# Substitutions in an antibody Fv against Cx9C motif-containing protein 4

The target was Cx9C motif-containing protein 4 from Sauria: MSFSLNMSQKDPCQKQACEIQKCLQANNYMESKCEAVLREMRKCCARYPEGRSICCSGFEKEEREKRKAASEGIPPPPQ

Starting Fv, numbered sequentially along each chain: VH: QVQLVQSGAEVKKPGASVKVSCKAFGYSFGFSQMHWVRQAPGQGLEWVGWILPLVNLINYAQKFQGRVTMTRDTSISTAYMELSRLRSDDTAVYYCARRGLEETPTVIWGQGTMVTVSS VL: DIQMTQSPSSVSASVGDRVTIACRASESISIQFNWYQQRPGKAPQLLIYAASKLQSGVPSRFSGSGSGTDFTLTINSLQPEDFATYYCQQEHDNTVTFGGGTKLEIK

A model of the two together, with the target as the first chain:
């Protein structure tokens, strides 16, 4: 998948972010069909903690909110 | 219900910047592309760019490279578009739009935000 | 960026007529092509996607055809509510381009 450069975003996990987009696009934006690329994103984010990746801070924040909502019984929003 | 609610109208002078917000309701904000499209009065539609909010993946139309910045805050399901160094021909209604893939036929538009640039 | 050339820029027709609107891409975009309808004062609405597939709720009098560079929107048996501006749109290669629009006026 080819993207125009965002001139300000040379992120160390950019490749993994692109793979997530490719998977979501190929699977009608069903995140349940993209577990493998999400796992690779988590692995990349483990290498770049403490705000060293803009892609990871948004991703990890969303993951935390999903875990918090699940533990409190709040259903996820529909796709 | 899926809905996009945009910030209110803005009046700006040439050389200033404007930041328009788009708050999403009723769907998984991070996993769908958010597009920005503008329309000058009496004129056609012009694509500005898209953002994938989950991972901050962004693609801008070439015309806006260097003047537009798209951001988001996933905790409040809100996307932002900032346009700098405004000129009179940036006067337009600015829309956010959520676009699914071909197998997700629904495109949902915000109500639009009028940005007027006048000296 | 891919250029989209839409014609005609306006058309005037009577209720019951057939109207055809054309759009040409500057390079092949396969079927990554959509049609939008925009009523005055409203946001655009997706009418046809993947060149030929009708969006949910769109009347069957609308049809789309084409692949590659040449695309056509046809409205059969024009109705008063079809008064609007129509835009073609490509979404090939993670970019988007709209055509210049066709204003449809009904007598």
């Amino acid at each position: 998948m080819s993207f125009s450069l965002n001139m300000s975003q040379k992120d160390p996990c950019q490749k993994q972010a692109c793979e997530i987009q490719k998977c979501l696009q190929a699977n009608n934006y069903m995140e349940s069909k993209c577990e493998a690329v999400l796992r690779e994103m988590r692995k990349c984010c483990a290498r770049y903690p403490e705000g060293r990746s803009i892609c990871c801070s948004g991703f990890e924040k969303e993951e935390r909110e999903k875990r918090k909502a699940a533990s409190e019984g709040i259903p996820p929003p529909p796709q | 219900q899926v809905q996009l609610v945009q910030s209110g109208a803005e009046v700006k002078k040439p050389g200033a910047s404007v930041k328009v917000s788009c708050k999403a309701f009723g769907y998984s904000f991070g996993f769908s592309q958010m597009h920005w499209v503008r329309q000058a009065p009496g004129q056609g539609l012009e694509w500005v760019g898209w953002i994938l909010p989950l991972v901050n993946l962004i693609n801008y139309a070439q015309k806006f490279q260097g003047r537009v910045t798209m951001t988001r805050d996933t905790s409040i399901s809100t996307a932002y578009m900032e346009l700098s160094r405004l000129r009179s021909d940036d006067t337009a209604v600015y829309y956010c739009a959520r676009r699914g893939l071909e197998e997700t036929p629904t495109v949902i538009w915000g109500q639009g935000t009028m940005v007027t640039v006048s000296s | 960026d891919i250029q989209m050339t839409q014609s005609p820029s306006s058309v005037s027709a009577s209720v019951g007529d057939r109207v055809t609107i054309a759009c040409r891409a500057s390079e092949s975009i396969s079927i990554q092509f959509n049609w939008y309808q925009q009523r005055p004062g409203k946001a655009p609405q997706l009418l046809i996607y993947a060149a030929s597939k009708l969006q949910s709720g769109v009347p069957s009098r609308f049809s789309g055809s084409g692949s590659g560079t040449d695309f056509t929107l046809t409205i059969n048996s024009l109705q008063p509510e079809d008064f609007a501006t129509y835009y073609c749109q490509q979404e090939h290669d993670n970019t988007v381009t709209f055509g210049g629009g066709t204003k449809l006026e009904i007598k």

All structures and binding effects described here were computed, and none was measured.

## 1. Heavy-chain Val55 and Ile58

The first mutant carried phenylalanine in place of Val55, which touched target Ala17, Met41 and Phe59, and histidine in place of Ile58, which touched target Asn6. Once both were introduced, the Fv became a weaker predicted binder, and the starting design remained the template. No reliable complex emerged; phenylalanine may have been too bulky for valine's hydrophobic site.

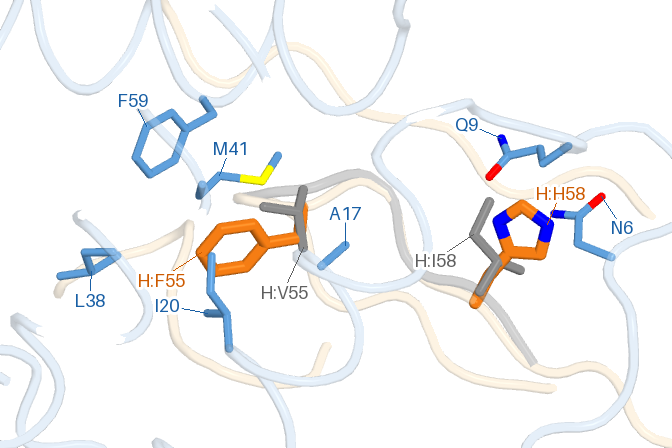
Heavy-chain Phe55 and His58 overlaid on the template's pose near target Asn6, Ala17 and Phe59, with old side chains gray, new ones orange and target residues blue. Only one of the repeated predictions is pictured each time, with dashes for its possible hydrogen bonds; only those that persist from model to model count as bonds in the text.

## 2. Heavy-chain Phe31 and Ile58

Glutamate was put in place of Phe31, which lay against target Leu24 and Glu31, and proline in place of Ile58, beside target Asn6. The verdict was reduced predicted binding. The Fv could not be placed with confidence. Repulsion between the glutamates or a backbone strained by proline could have been responsible.

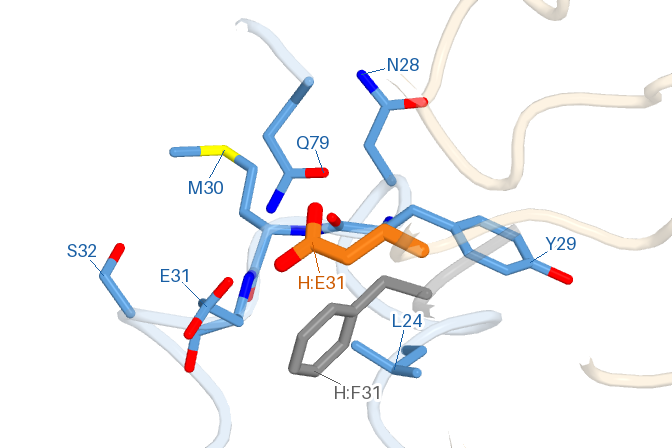
Heavy-chain Glu31 overlaid on the template's pose near target Leu24 and Glu31.

## 3. Heavy-chain Phe31 and light-chain Asn94

Leucine in place of Phe31, the neighbor of target Leu24 and Glu31, accompanied serine in place of Asn94, which touched target Phe3. The pair is best thought of as neutral for predicted binding, and was not kept. Leucine retained only target Glu31, while serine kept Phe3 and hydrogen-bonded to target Gln21 and Gln25. Gains and losses may have cancelled.

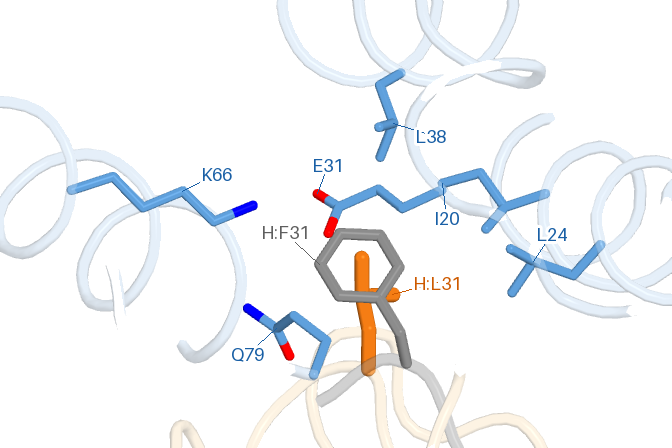
Heavy-chain Leu31 with target Leu24 and Glu31.

## 4. Heavy-chain Leu54 and Ile58

Asparagine stood in place of both Leu54, which contacted target Phe59 and Glu62, and Ile58, which contacted target Asn6. The modelled interaction was undisturbed, and the template stayed. Those side-chain contacts disappeared, but position 54 kept its backbone hydrogen bond to target Phe59. A new hydrogen bond from heavy-chain Ser28 to target Glu62 possibly compensated.

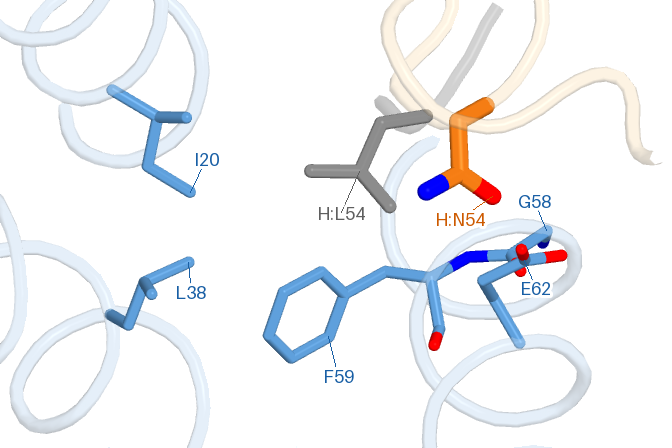
Heavy-chain Asn54 with target Phe59 and Glu62.

## 5. Heavy-chain Trp50 and Val55

This mutant had leucine in place of Trp50, which rested on target Phe3, and methionine in place of Val55, among target Ala17, Met41 and Phe59. Once they were introduced, predicted binding weakened. No dependable pose was found, but lost aromatic packing and crowding at position 55 were both plausible causes.

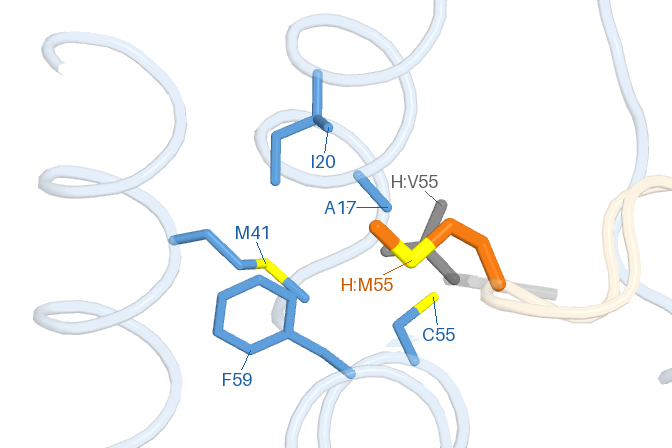
Heavy-chain Met55 with target Ala17, Met41 and Phe59.

## 6. Heavy-chain Leu52 and Leu57

Valine in place of Leu52 was paired with glutamine in place of Leu57. Both leucines had touched target Gln21, and Leu57 also reached target Phe3 and Cys18. The computed verdict was reduced binding. The geometry was uncertain, although a shorter residue and a more polar one would presumably cover this target helix less well.

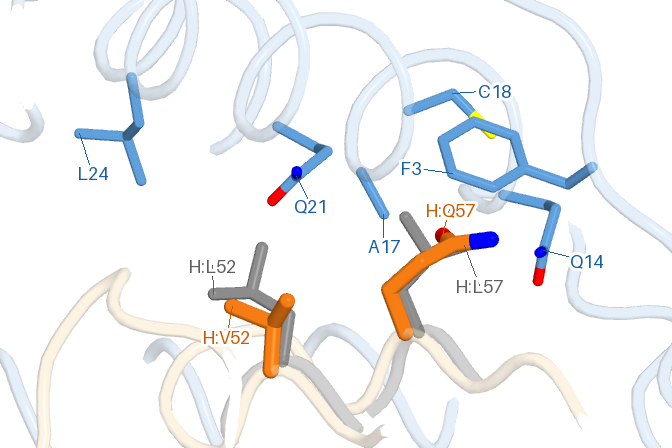
Heavy-chain Val52 and Gln57 overlaid on the template's pose near target Cys18 and Gln21.

## 7. Heavy-chain Tyr27 and Leu101

Alanine went in place of Tyr27, which grazed target Pro77, Pro78 and Gln79, and isoleucine in place of Leu101, which met target Tyr29. These amounted to neutral substitutions for predicted binding and were set aside. Isoleucine preserved the Tyr29 contact and alanine still brushed Pro78, suggesting that the removed ring had contributed little.

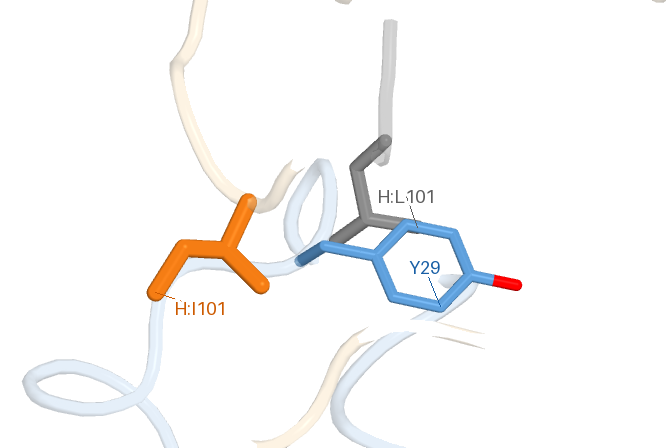
Heavy-chain Ile101 beside target Tyr29, with the template overlaid on the new pose.

## 8. Heavy-chain Trp50 and light-chain Asp93

Methionine was tried in place of Trp50, a partner of target Phe3, with serine in place of Asp93, which had no lasting target contact. Due to these substitutions, the predicted interaction was undermined. The complex was poorly defined. Both mutants lacking Trp50 had now fared worse, hinting that its ring mattered, although neither isolated it.

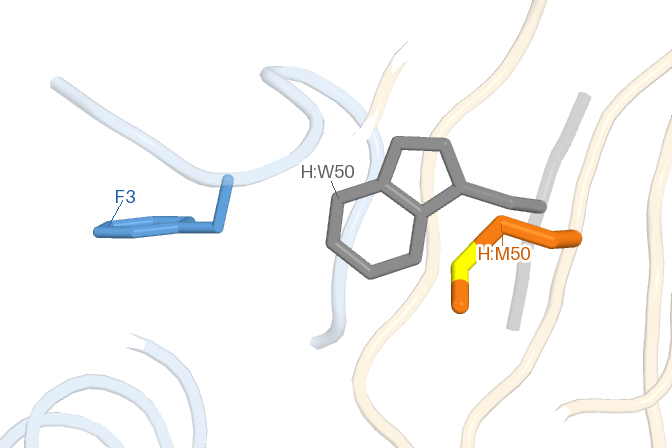
Heavy-chain Met50 with target Phe3.

## 9. Heavy-chain Phe31 and Ser32

This mutant carried tyrosine in place of Phe31, next to target Leu24 and Glu31, and arginine in place of Ser32, which made no consistent contact. Once both were introduced, the Fv became a much tighter predicted binder and the new template.

Tyrosine kept the old contacts, reached target Glu62 and hydrogen-bonded to target Lys66. Arginine lay against target Tyr29 and hydrogen-bonded to the target backbone at Gln79. Tyrosine probably combined ring packing with a useful hydroxyl, while arginine spanned a gap that serine could not, but their shares were not separated.

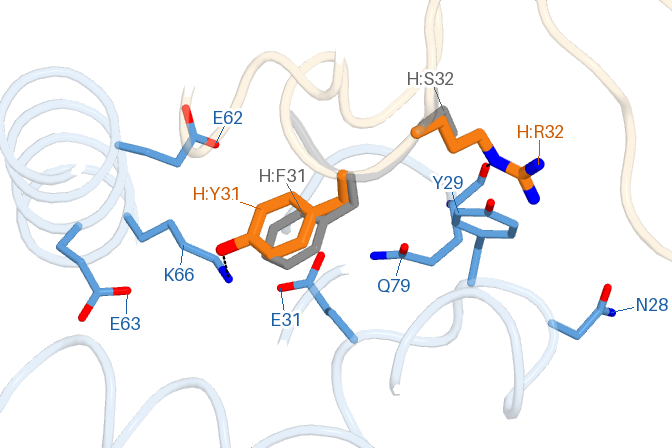
Heavy-chain Tyr31 and Arg32 with target Tyr29, Glu31, Lys66 and Gln79.

## 10. Heavy-chain Ile58 and Asn59

Methionine stood in place of Ile58, beside target Asn6, and threonine in place of Asn59, which hydrogen-bonded to the backbone of target Ser4. The verdict was unchanged predicted binding, and neither was retained. Both new residues only skimmed the target's N-terminal loop, so the original contacts were apparently dispensable.

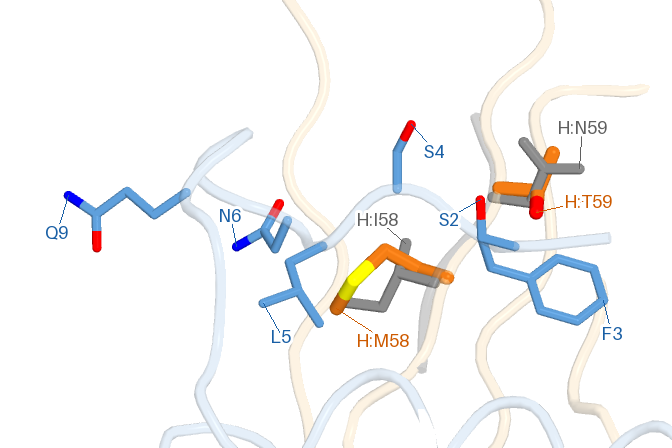
Heavy-chain Met58 and Thr59 with target Phe3, Ser4 and Asn6.

## 11. Heavy-chain Gln33 and Leu101

Aspartate went in place of Gln33 and alanine in place of Leu101, residues that in this template touched target Gln21 and Asn28, respectively. The mutant represented an upgrade to predicted binding and became the template. Aspartate hydrogen-bonded to target Gln21 and Tyr29, whereas alanine made no persistent contact. The carboxylate, a good acceptor for amide and hydroxyl groups, was the likelier source of the gain.

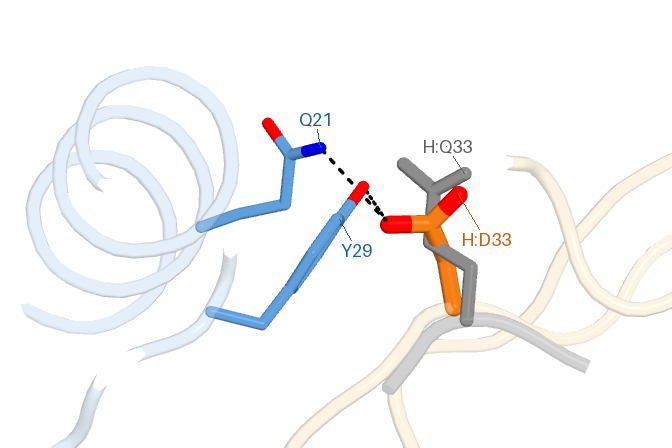
Heavy-chain Asp33 with target Gln21 and Tyr29.

## 12. Heavy-chain Arg32 and Ala101

Tryptophan in place of Arg32, which leaned on target Tyr29, was combined with tyrosine in place of the unengaged Ala101. Due to this pair, the modelled interaction was reinforced, and the mutant became the template.

Both rings met target Tyr29. Tryptophan also contacted target Gln79, while tyrosine reached target Gln25 and made a backbone hydrogen bond to target Asn28. Together, the broad aromatic faces probably buried more of this target loop.

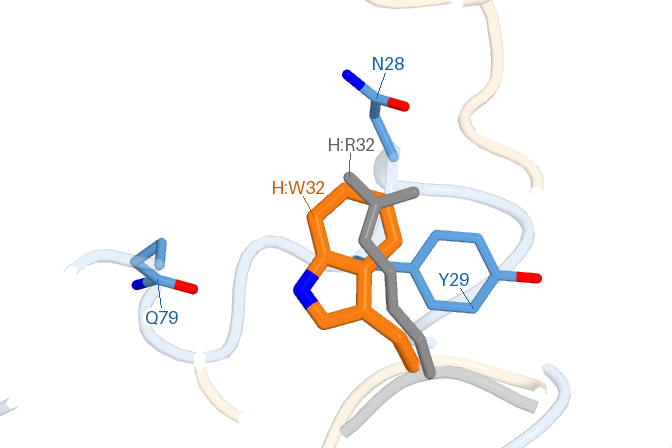
Heavy-chain Trp32 with target Asn28, Tyr29 and Gln79.

## 13. Heavy-chain Asp33 and Leu52

Threonine was put in place of Asp33, the hydrogen-bond partner of target Gln21 and Tyr29, and phenylalanine in place of Leu52, which touched target Gln21 and Leu24. Once they were introduced, the Fv became a far weaker predicted binder.

Threonine kept the bond to Gln21 but lost that to Tyr29. Phenylalanine added target Ile20, yet heavy-chain Tyr31 lost target Leu24 and Leu38. The missing bond, or displacement by the larger ring, may have outweighed the added contacts.

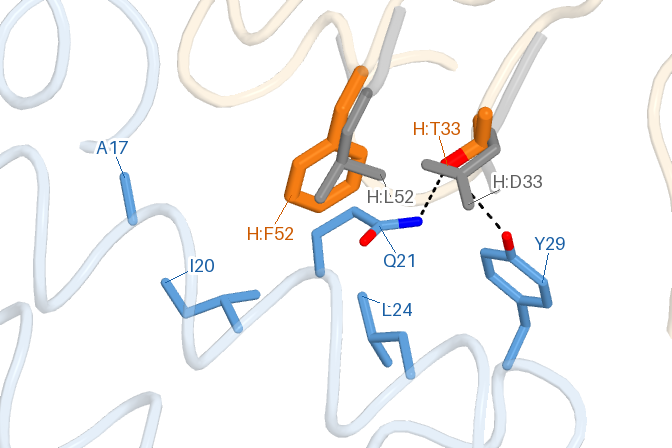
Heavy-chain Thr33 and Phe52 with target Ile20, Gln21, Leu24 and Tyr29.

## 14. Heavy-chain Arg98 and Arg99

This mutant had histidine in place of Arg98, which lacked stable target contacts, and tyrosine in place of Arg99, which grazed target Tyr29. The verdict was greatly reduced predicted binding. Neither new residue steadily engaged the target, so direct contacts did not explain the result. Heavy-chain Tyr31 and Trp32 lost some packing, perhaps because the arginines had supported the surrounding loops.

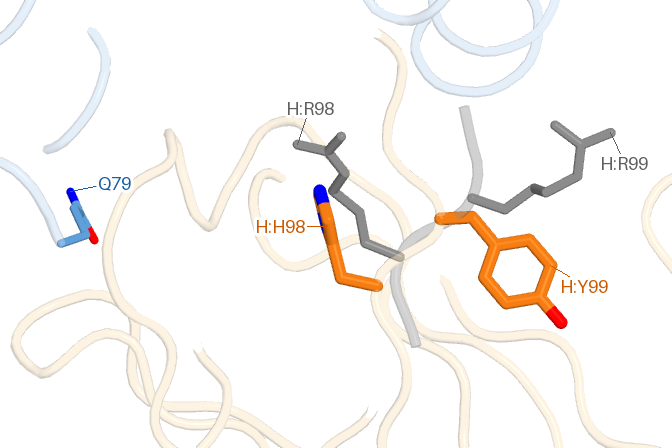
Heavy-chain His98 and Tyr99 with target Gln79.

## 15. Heavy-chain Gly26 and Leu57

Leucine in place of Gly26, which brushed target Pro78, accompanied aspartate in place of Leu57, which covered target Cys18 and Gln21. The pair amounted to a severe downgrade to predicted binding. No trustworthy pose resulted. Burying a charge at position 57 was a plausible cost, consistent with the earlier glutamine mutant, although glycine's flexibility may also have mattered.

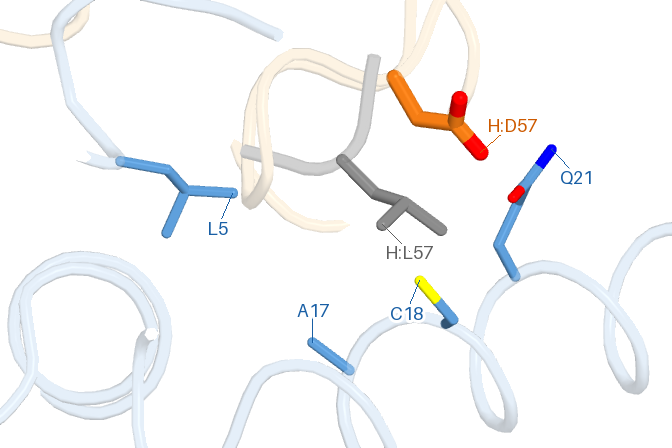
Heavy-chain Asp57 with target Cys18 and Gln21.

## 16. Heavy-chain Trp32 and Leu54

Glutamine stood in place of Trp32, which contacted target Tyr29 and Gln79, and asparagine in place of Leu54, beside target Phe59 and Glu62. Due to these substitutions, the computed interaction was badly undermined. The binding mode was unresolved. Since Asn54 had been tolerated in mutant 4, albeit in another background, losing tryptophan was the likelier cause.

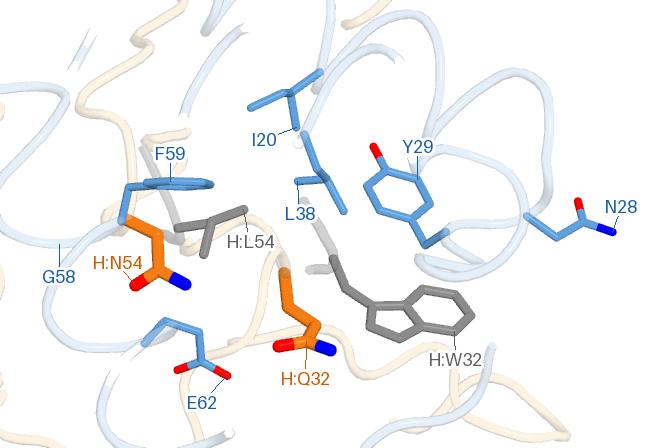
Heavy-chain Gln32 and Asn54 with target Tyr29, Phe59 and Glu62.

## 17. Heavy-chain Tyr31 and Val55

Histidine went in place of Tyr31, which engaged target Leu24, Glu31, Leu38 and Lys66, and leucine in place of Val55, which touched target Ala17 and Phe59. The verdict was sharply reduced predicted binding. New contacts could not be assigned reliably. Histidine may have lacked tyrosine's reach, and leucine may have overfilled valine's site.

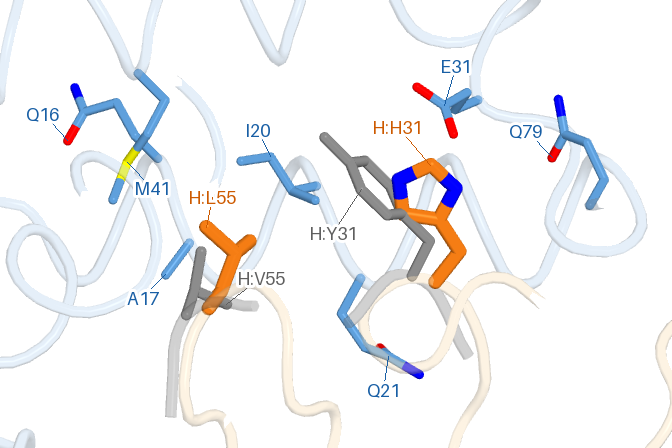
Heavy-chain His31 and Leu55 overlaid on the template's pose near target Ala17, Glu31 and Met41.

## What the predictions favored

Mutant 12 was the best design, with a confidently modelled interface and far better predicted binding than the start: VH: QVQLVQSGAEVKKPGASVKVSCKAFGYSFGYWDMHWVRQAPGQGLEWVGWILPLVNLINYAQKFQGRVTMTRDTSISTAYMELSRLRSDDTAVYYCARRGYEETPTVIWGQGTMVTVSS VL: DIQMTQSPSSVSASVGDRVTIACRASESISIQFNWYQQRPGKAPQLLIYAASKLQSGVPSRFSGSGSGTDFTLTINSLQPEDFATYYCQQEHDNTVTFGGGTKLEIK

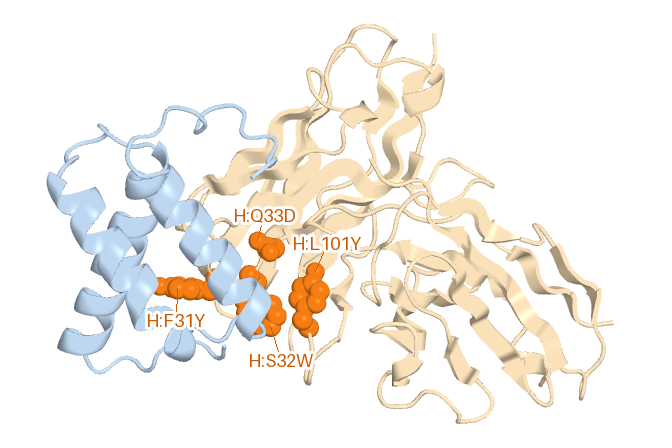
The final complex, with the target pale blue, the Fv pale orange and the substituted heavy-chain Tyr31, Trp32, Asp33 and Tyr101 as orange spheres.

The predictions favored surrounding target Tyr29 with aromatic residues at heavy-chain positions 32 and 101, and with a short hydrogen-bond acceptor, Asp33, that also reached target Gln21. At heavy-chain position 31 they favored tyrosine, which offered a ring for target Leu24 and Leu38 and a hydrogen bond for Lys66.

They also favored keeping heavy-chain CDR-H2 hydrophobic, with Trp50 against target Phe3, Leu52 and Leu57 along the helix bearing target Gln21, and compact Val55 between target Ala17 and Phe59. Heavy-chain positions 27, 58 and 59 and light-chain position 94 tolerated some variation.

The heavy-chain changes to avoid appeared to be extra bulk at 55, polarity at 57, loss of either interface tryptophan, and joint replacement of Asp33 and Leu52 or of Arg98 and Arg99. Because every mutant carried paired substitutions, preferences at single positions remained inferences.